# Substitutions in a minibinder against a pyrroline-5-carboxylate reductase domain protein

A tryptophan on a helix, flanked by histidine and aspartate, marks this site on the target, a pyrroline-5-carboxylate reductase catalytic N-terminal domain-containing protein. All structures and binding effects here are computed, not measured.

Target sequence: MNIGKIGILGAGRAGTALARAAASAGIEVNIAGSRPARHMKYHLAQYAPQAIAVEATEIARDVDLAVLMVPQEELDEVDSDSLADVLLIDATNRWEDEPLPNWLENALEKGLSSSEAIAKHFSGSRVAKALNHISHWDLDADKASKSASQRALAFATNHHDDAEVVASLIQRIGFTPVMLPDLAAGRALEPNGDIFNEILGAEELARRAAEENARQEPSKPRLH

Starting binder, 84 residues: MTLREKVRKFIETPNLTEEQVRTIVYSVKRRVKSPELKRILQKTIRVFGFRDKPLDEAVEEFKEALRKYLERVEETGSTDGDSS

In silico complex, binder last:
Amino acid sequence: MNIGKIGILGAGRAGTALARAAASAGIEVNIAGSRPARHMKYHLAQYAPQAIAVEATEIARDVDLAVLMVPQEELDEVDSDSLADVLLIDATNRWEDEPLPNWLENALEKGLSSSEAIAKHFSGSRVAKALNHISHWDLDADKASKSASQRALAFATNHHDDAEVVASLIQRIGFTPVMLPDLAAGRALEPNGDIFNEILGAEELARRAAEENARQEPSKPRLH
Amino acid sequence: MTLREKVRKFIETPNLTEEQVRTIVYSVKRRVKSPELKRILQKTIRVFGFRDKPLDEAVEEFKEALRKYLERVEETGSTDGDSS
């Protein structure tokens, strides 16, 4: 499809695995971490040799999308202005043993999913949830390409125009995309759900997402 | 080699690379029957697959969990199906 370049904010195990998968599909990759770009040369040579280290504030420059792959406790350190007008994929996960920014904790207490809270905080960006529920071991290009027809990845967004771009990325890295109804439905992909870290086909993934979202929604009136 | 012997050999191996850890985790997962060992493997996959804990720290946490498992199994004489 039309994805030529992506930015990955987070150079840990998940970020470098995505960088390898995207590069193998012919996508240009910029990657940034907590260290200055000049300090990442040997790390990237070992773990993501086709990716280009850039400064975190430049991660969304000239990319078709950016992927947020940092610990949620570090989200206060992310420059939201630098992500303005970009399609921003929230691939972050909430871990019980990690502290959260106050705005995220408060939003969760009010019943928002973490991705909804992130979308509110990065309001200049178009946030989609994707890529949070697959381990970097399973994202490995060799295994992903060998089992793409049997392995689905879900995504959630409120932005209709972005859905094809997110689905295209998922297909390019060797998986079958499953679109969820809206960003709120992305809560089914969180670590405590039945989809997280599971190898599922598209039909089973969609079924579990629907069941989980029905279970988590407060007594809302049934449509029709 | 029995599953216990494989686990013990893993505990005793220094300087493991992440690929070596991945290989042993999936090898053990394929054979494991013990619910306790299954939970240890699930936690380990979570730590290595989704979090950025330093490799040496994550390996030592995994080894310590496995040591405690082996101590319990050997202390009780358990027949969890994973022994020799």
């Amino acid at each position: 499809m039309n994805i030529g370049k992506i930015g990955i904010l987070g150079a840990g195990r998940a970020g470098t695995a995505l960088a390898r998968a995207a590069a193998s599909a012919g996508i240009e990759v910029n990657i940034a971490g907590s260290r200055p770009a000049r300090h990442m040369k040997y790390h990237l040579a070992q773990y993501a040799p086709q990716a280009i280290a850039v400064e975190a504030t430049e991660i969304a420059r000239d990319v078709d999308l950016a992927v947020l792959m940092v610990p949620q406790e570090e989200l206060d350190e992310v420059d939201s202005d630098s992500l303005a007008d970009v399609l921003l994929i929230d691939a972050t996960n909430r871990w019980e043993d990690e502290p959260l920014p106050n705005w995220l904790e408060n939003a969760l207490e009010k019943g928002l999913s973490s991705s909804e809270a992130i979308a509110k905080h990065f309001s200049g960006s178009r946030v989609a949830k994707a890529l949070n529920h697959i381990s970097h071991w399973d994202l490995d290009a060799d295994k992903a390409s060998k089992s793409a027809s049997q392995r689905a990845l879900a995504f959630a967004t409120n932005h209709h125009d972005d859905a094809e771009v997110v689905a295209s990325l998922i297909q390019r890295i060797g998986f079958t995309p499953v679109m969820l109804p809206d960003l709120a439905a992305g809560r089914a992909l969180e670590p405590n759900g039945d989809i997280f870290n599971e190898i599922l086909g598209a039909e089973e993934l969609a079924r579990r997402a629907a069941e989980e979202n029905a279970r988590q929604e407060p007594s809302k009136p049934r449509l029709h | 080699m029995t599953l216990r012997e494989k686990v013990r050999k893993f505990i005793e191996t220094p300087n493991l690379t992440e690929e070596q850890v991945r290989t042993i985790v999936y090898s053990v997962k394929r054979r494991v029957k013990s619910p306790e060992l299954k939970r240890i493997l699930q936690k380990t996959i979570r730590v290595f697959g989704f979090r950025d804990k330093p490799l040496d720290e994550a390996v030592e946490e995994f080894k310590e969990a496995l040591r405690k498992y082996l101590e319990r199994v050997e202390e009780t004489g358990s027949t969890d199906g994973d022994s020799s």

The binder's second helix lies against that tryptophan, target W137. Its third helix and the following loop reach target W95, H136 and R13.

## F to Y at position 50, K to R at position 53

What do these conservative substitutions in helix 3 and the following loop do?

Prediction: Together they are neutral, so the starting design stays. Binder F50 rests against target W95, H133 to S135, F196 and N197, whereas Y50 only grazes N93 and N132. Position 53 keeps its backbone hydrogen bond to target R13.

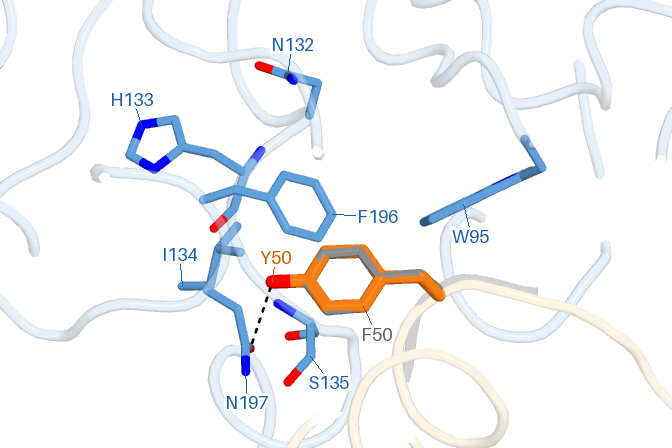
F (gray) to Y (orange) at position 50, with target residues including W95, N132 and F196 in blue. Throughout, dashed lines are the polar contacts of just the one model drawn; the text counts only contacts that most of the models share.

## R to M at position 51

Does removing this charge from helix 3 matter?

Prediction: Predicted binding is about unchanged, and the substitution is not kept. Binder R51 forms salt bridges with target D97 and E98, leans on W95 and hydrogen-bonds to R13 through its backbone. Methionine merely brushes the target, suggesting that those bridges are dispensable.

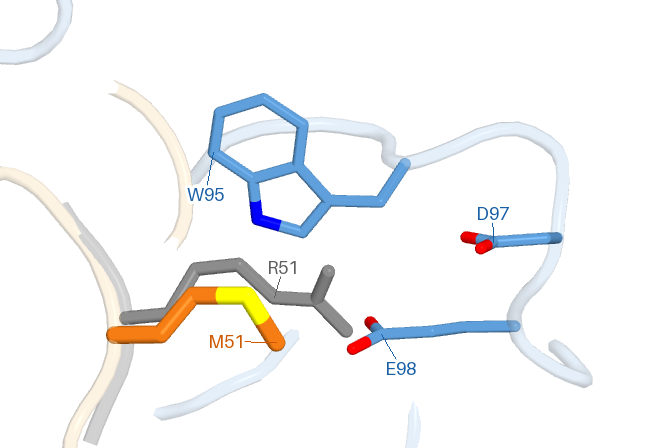
R to M at position 51, with target W95, D97 and E98.

## R to F at position 51

What about an aromatic ring here?

Prediction: The variant is expected to be a far weaker binder, and it cannot be placed reliably on the target. Since methionine is tolerated, the rigid ring is a likelier cause than the lost charge.

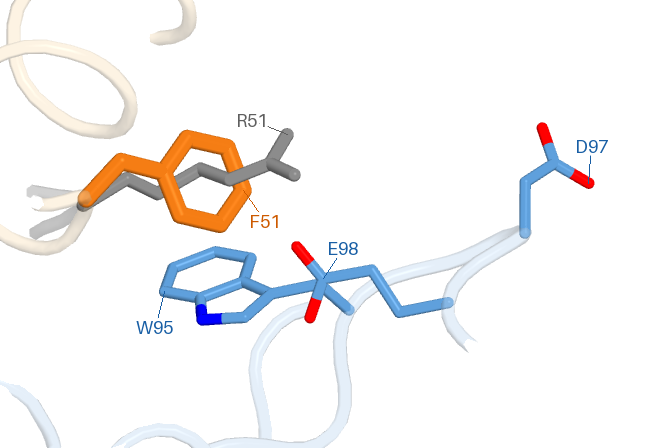
R to F at position 51, with target W95, D97 and E98.

## D to Y at position 52

How does tyrosine fare in the loop after helix 3?

Prediction: It is predicted to diminish binding. Binder D52 sits against target G12 and hydrogen-bonds to the R13 backbone. A ring may be too large there, though no dependable model shows its contacts.

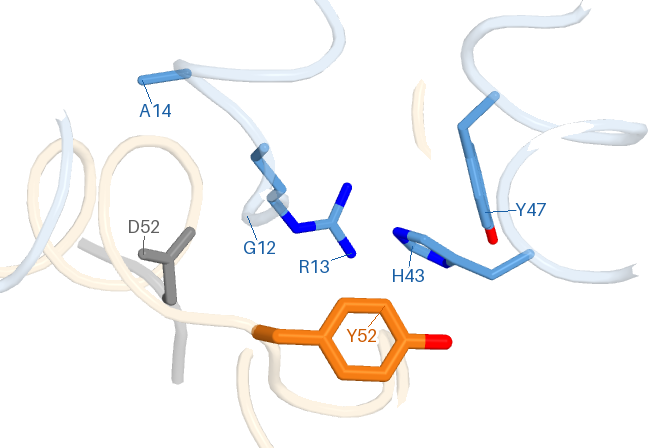
D to Y at position 52, with target G12, R13 and A14.

## E to W at position 18

What follows from tryptophan in helix 2?

Prediction: Predicted binding is weaker. Binder E18 forms a salt bridge with target R13 and hydrogen bonds with H136 and W137; tryptophan offers only packing against W137. Binder Y26 also loses its W137 packing, and binder R22 meets target I199 but approaches the like-charged R151.

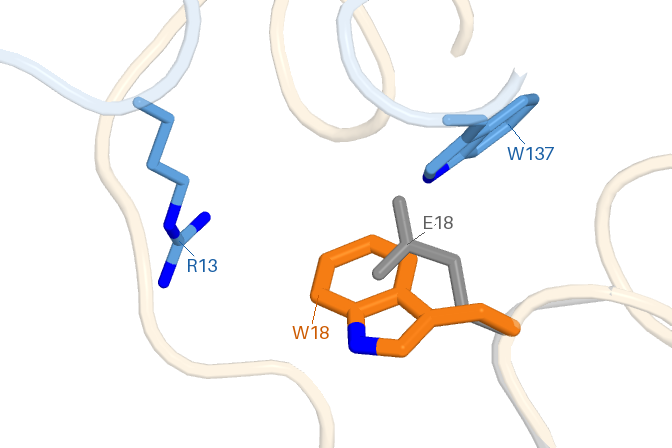
E to W at position 18, with target R13 and W137 and the old binder laid onto the new pose.

## F to N at position 50

How does a small polar side chain compare with the ring?

Prediction: Asparagine is predicted to be deleterious. It replaces the ring's broad packing with no lasting contact, and the binder shifts. New contacts, including a salt bridge from binder K43 to target D97, apparently cannot offset that loss and the broken hydrogen bonds of binder G49 and D52.

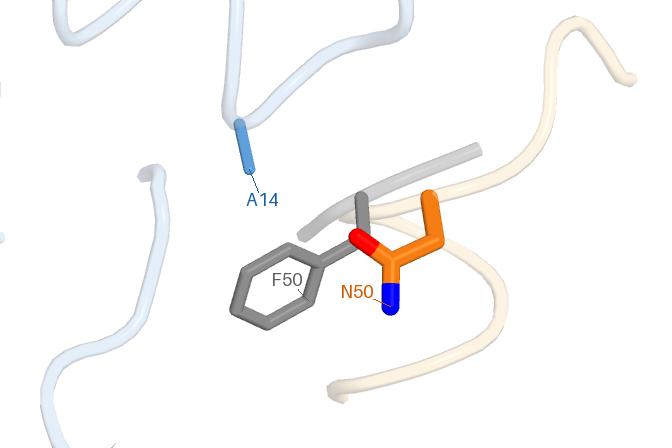
F to N at position 50, with target A14 and the old binder laid onto the new pose.

## D to A at position 52

What happens when this side chain is trimmed?

Prediction: A weaker binder is expected, and its placement is uncertain. Alanine lacks the oxygens that can accept a hydrogen bond from the target R13 backbone, so excess bulk is probably not the only hazard here.

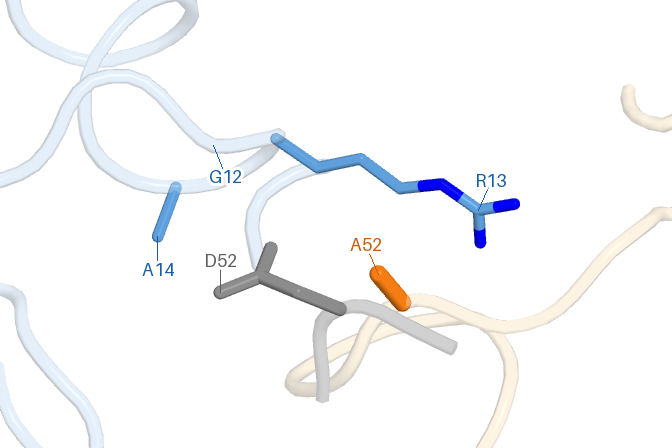
D to A at position 52, with target G12, R13 and A14.

## Y to H at position 26

What does a smaller ring in helix 2 do?

Prediction: Histidine is predicted to diminish binding. Binder Y26 lies against target W137 and hydrogen-bonds to D138. Histidine may be too short to do both, but the variant has no trustworthy pose to confirm this.

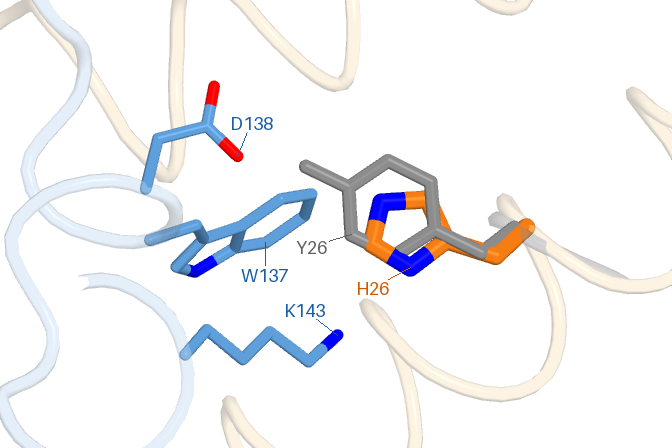
Y to H at position 26, laid onto the earlier design's pose, with target W137, D138 and K143.

## D to M at position 52

How does a flexible, nonpolar side chain suit the loop?

Prediction: Predicted binding is weaker, with no clear bound arrangement. Like alanine, methionine presumably cannot replace aspartate's hydrogen bond to the target R13 backbone.

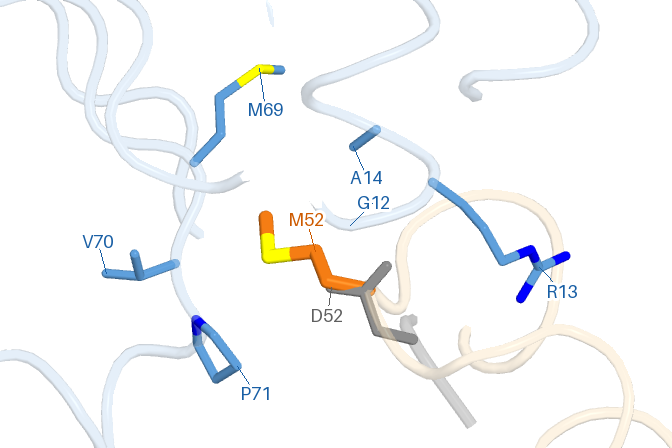
D to M at position 52, with target G12 to A14 and M69 to P71.

## E to L at position 18

What is the effect of leucine in place of this glutamate?

Prediction: It is predicted to be neutral, and the start remains the best design so far. Leucine gives up glutamate's polar bonds and nestles against target W137. That packing may compensate without disturbing neighbouring residues as tryptophan does.

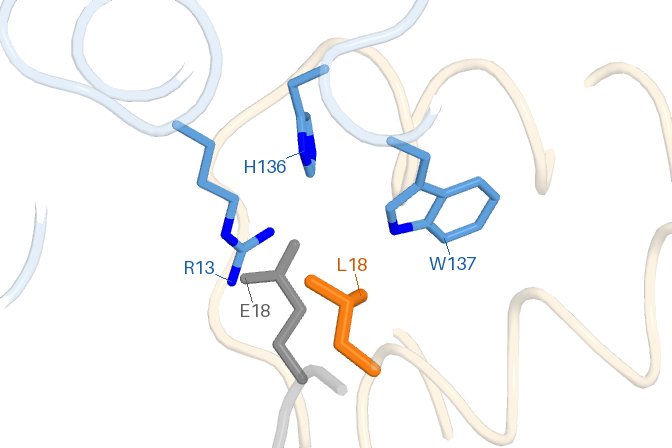
E to L at position 18, with target R13, H136 and W137.

## V to L at position 25, R to D at position 51

How do extra bulk in helix 2 and a charge reversal in helix 3 combine?

Prediction: The pair is predicted to be deleterious. Binder L25 loses valine's contact with target W137, and binder D51 only skims target R13. Binder E18, Y26 and F50 lose contacts too. Repulsion from target D97 and E98 is plausible, but neither substitution is tested alone.

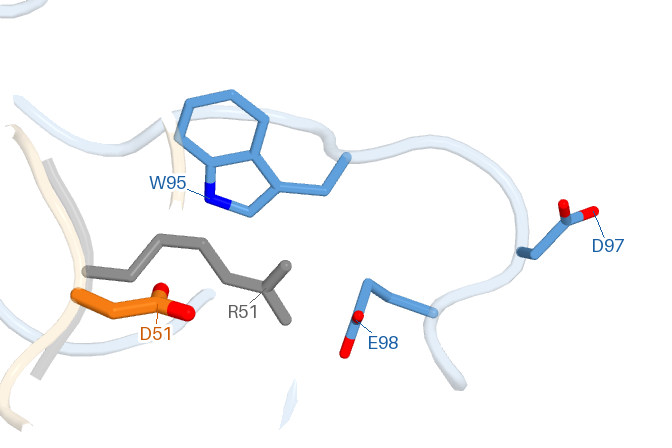
R to D at position 51, with target W95, D97 and E98.

## F to M at position 50

What if a flexible hydrophobic chain replaces the ring?

Prediction: Methionine is predicted to boost binding, giving a new best design so far. The binder shifts, and M50 settles against target M69, V70 and P71, a nonpolar patch that seems to suit it. Binder Q42 gains contact with target F196, and binder K43 with target W95, while binder F48, G49 and R51 lose their earlier backbone hydrogen bonds.

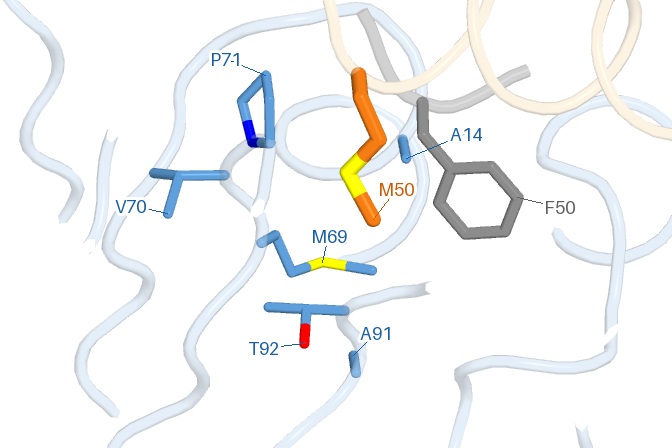
F to M at position 50, with target M69, V70 and P71 and the old binder laid onto the new pose.

## R to Y at position 46

With M50 in place, how does tyrosine fare in helix 3?

Prediction: The variant is expected to be a stronger binder and is carried forward. In the shifted pose, binder R46 hydrogen-bonds to the backbone of target A91 and I134 and touches W95, N132 and F196. Tyrosine lies against target N93 and W95, where an uncharged ring may be easier to bury. Binder R39 also reaches target W95.

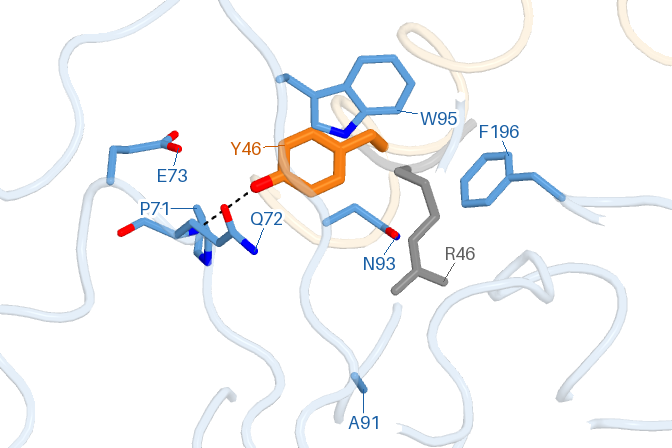
R to Y at position 46, with target A91, N93, W95 and F196.

## L to P at position 16, F to I at position 48

What do a loop proline and a branched side chain in helix 3 do together?

Prediction: Predicted binding is stronger, and both are kept. Position 16 makes no persistent target contact before or after. Binder I48 retains phenylalanine's contacts with target R13 and W137 and adds H136, while binder Y46 gains a hydrogen bond to target E98. Isoleucine may fit better or proline may stiffen the loop; their effects cannot be separated.

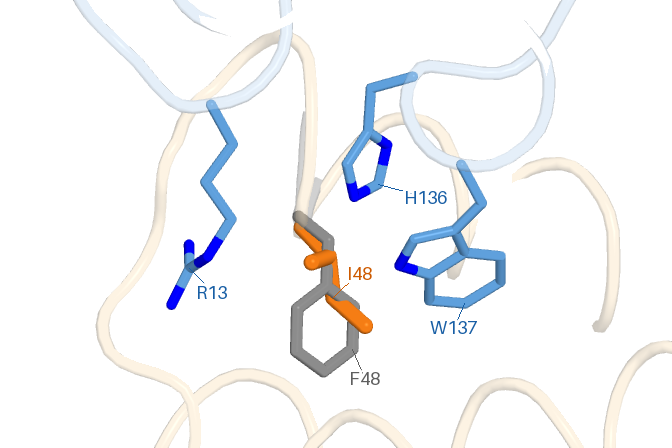
F to I at position 48, with target R13, H136 and W137.

## D to N at position 52

How does the amide compare with the acid?

Prediction: Asparagine is predicted to be neutral, so aspartate stays. Contacts with target G12 and the R13 backbone survive, and the salt bridge to R13 in this pose becomes a hydrogen bond. A compact hydrogen-bond acceptor seems to matter more than charge.

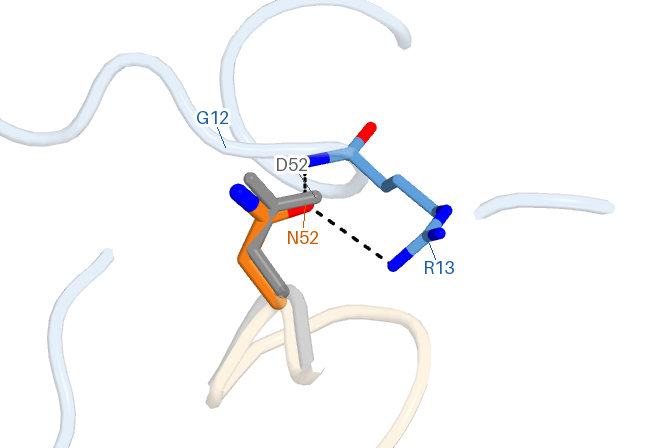
D to N at position 52, with target G12 and R13.

## K to M at position 43, I to Q at position 45

What happens when helix 3 loses a charge and gains an amide?

Prediction: The pair is predicted to diminish binding sharply and is not kept. Binder M43 still touches target W95 but loses lysine's salt bridges to D97 and E98. Binder Q45 keeps target W137 and trades S135 for N197. Binder K29 and Y46 also lose hold of target E198 and E98, respectively. Lost charge pairing may explain the drop, though either substitution could be responsible.

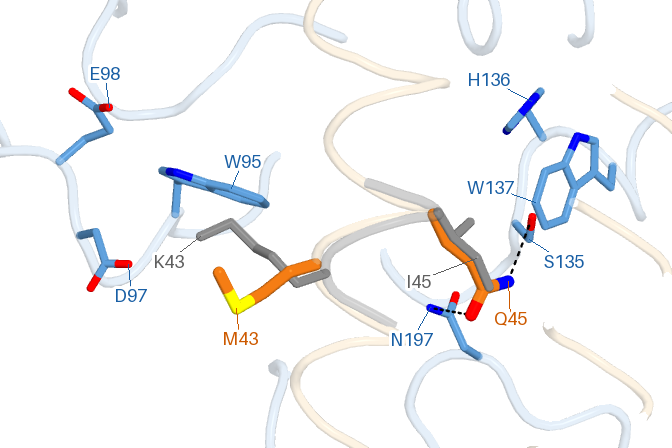
K to M at position 43 and I to Q at position 45, with target W95, D97, E98, W137 and N197.

## What this target wants from a binder

The best design overall carries P16, Y46, I48 and M50, and its predicted binding is far stronger than that of the start.

Final sequence: MTLREKVRKFIETPNPTEEQVRTIVYSVKRRVKSPELKRILQKTIYVIGMRDKPLDEAVEEFKEALRKYLERVEETGSTDGDSS

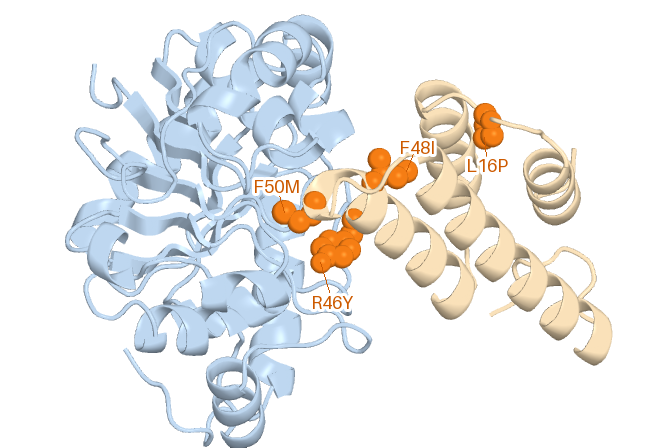
The final complex, with the target pale blue, the binder pale orange and side chains that differ from the start as orange spheres.

The predictions favor flexible, nonpolar M50 against target M69 to P71, and aromatic Y46 beside target W95. Around target W137 they favor binder Y26, with V25, I45 and I48 supplying branched nonpolar packing, although those positions are varied only in pairs. Position 18 accepts glutamate or leucine. Among polar contacts, they favor aspartate or asparagine at position 52 against the target R13 backbone and, less certainly, binder K43 facing target D97 and E98.

The predictions disfavor tryptophan at binder position 18, histidine at 26, asparagine at 50, and alanine, methionine or tyrosine at 52. They weigh most heavily against phenylalanine at 51 and the combination of M43 with Q45.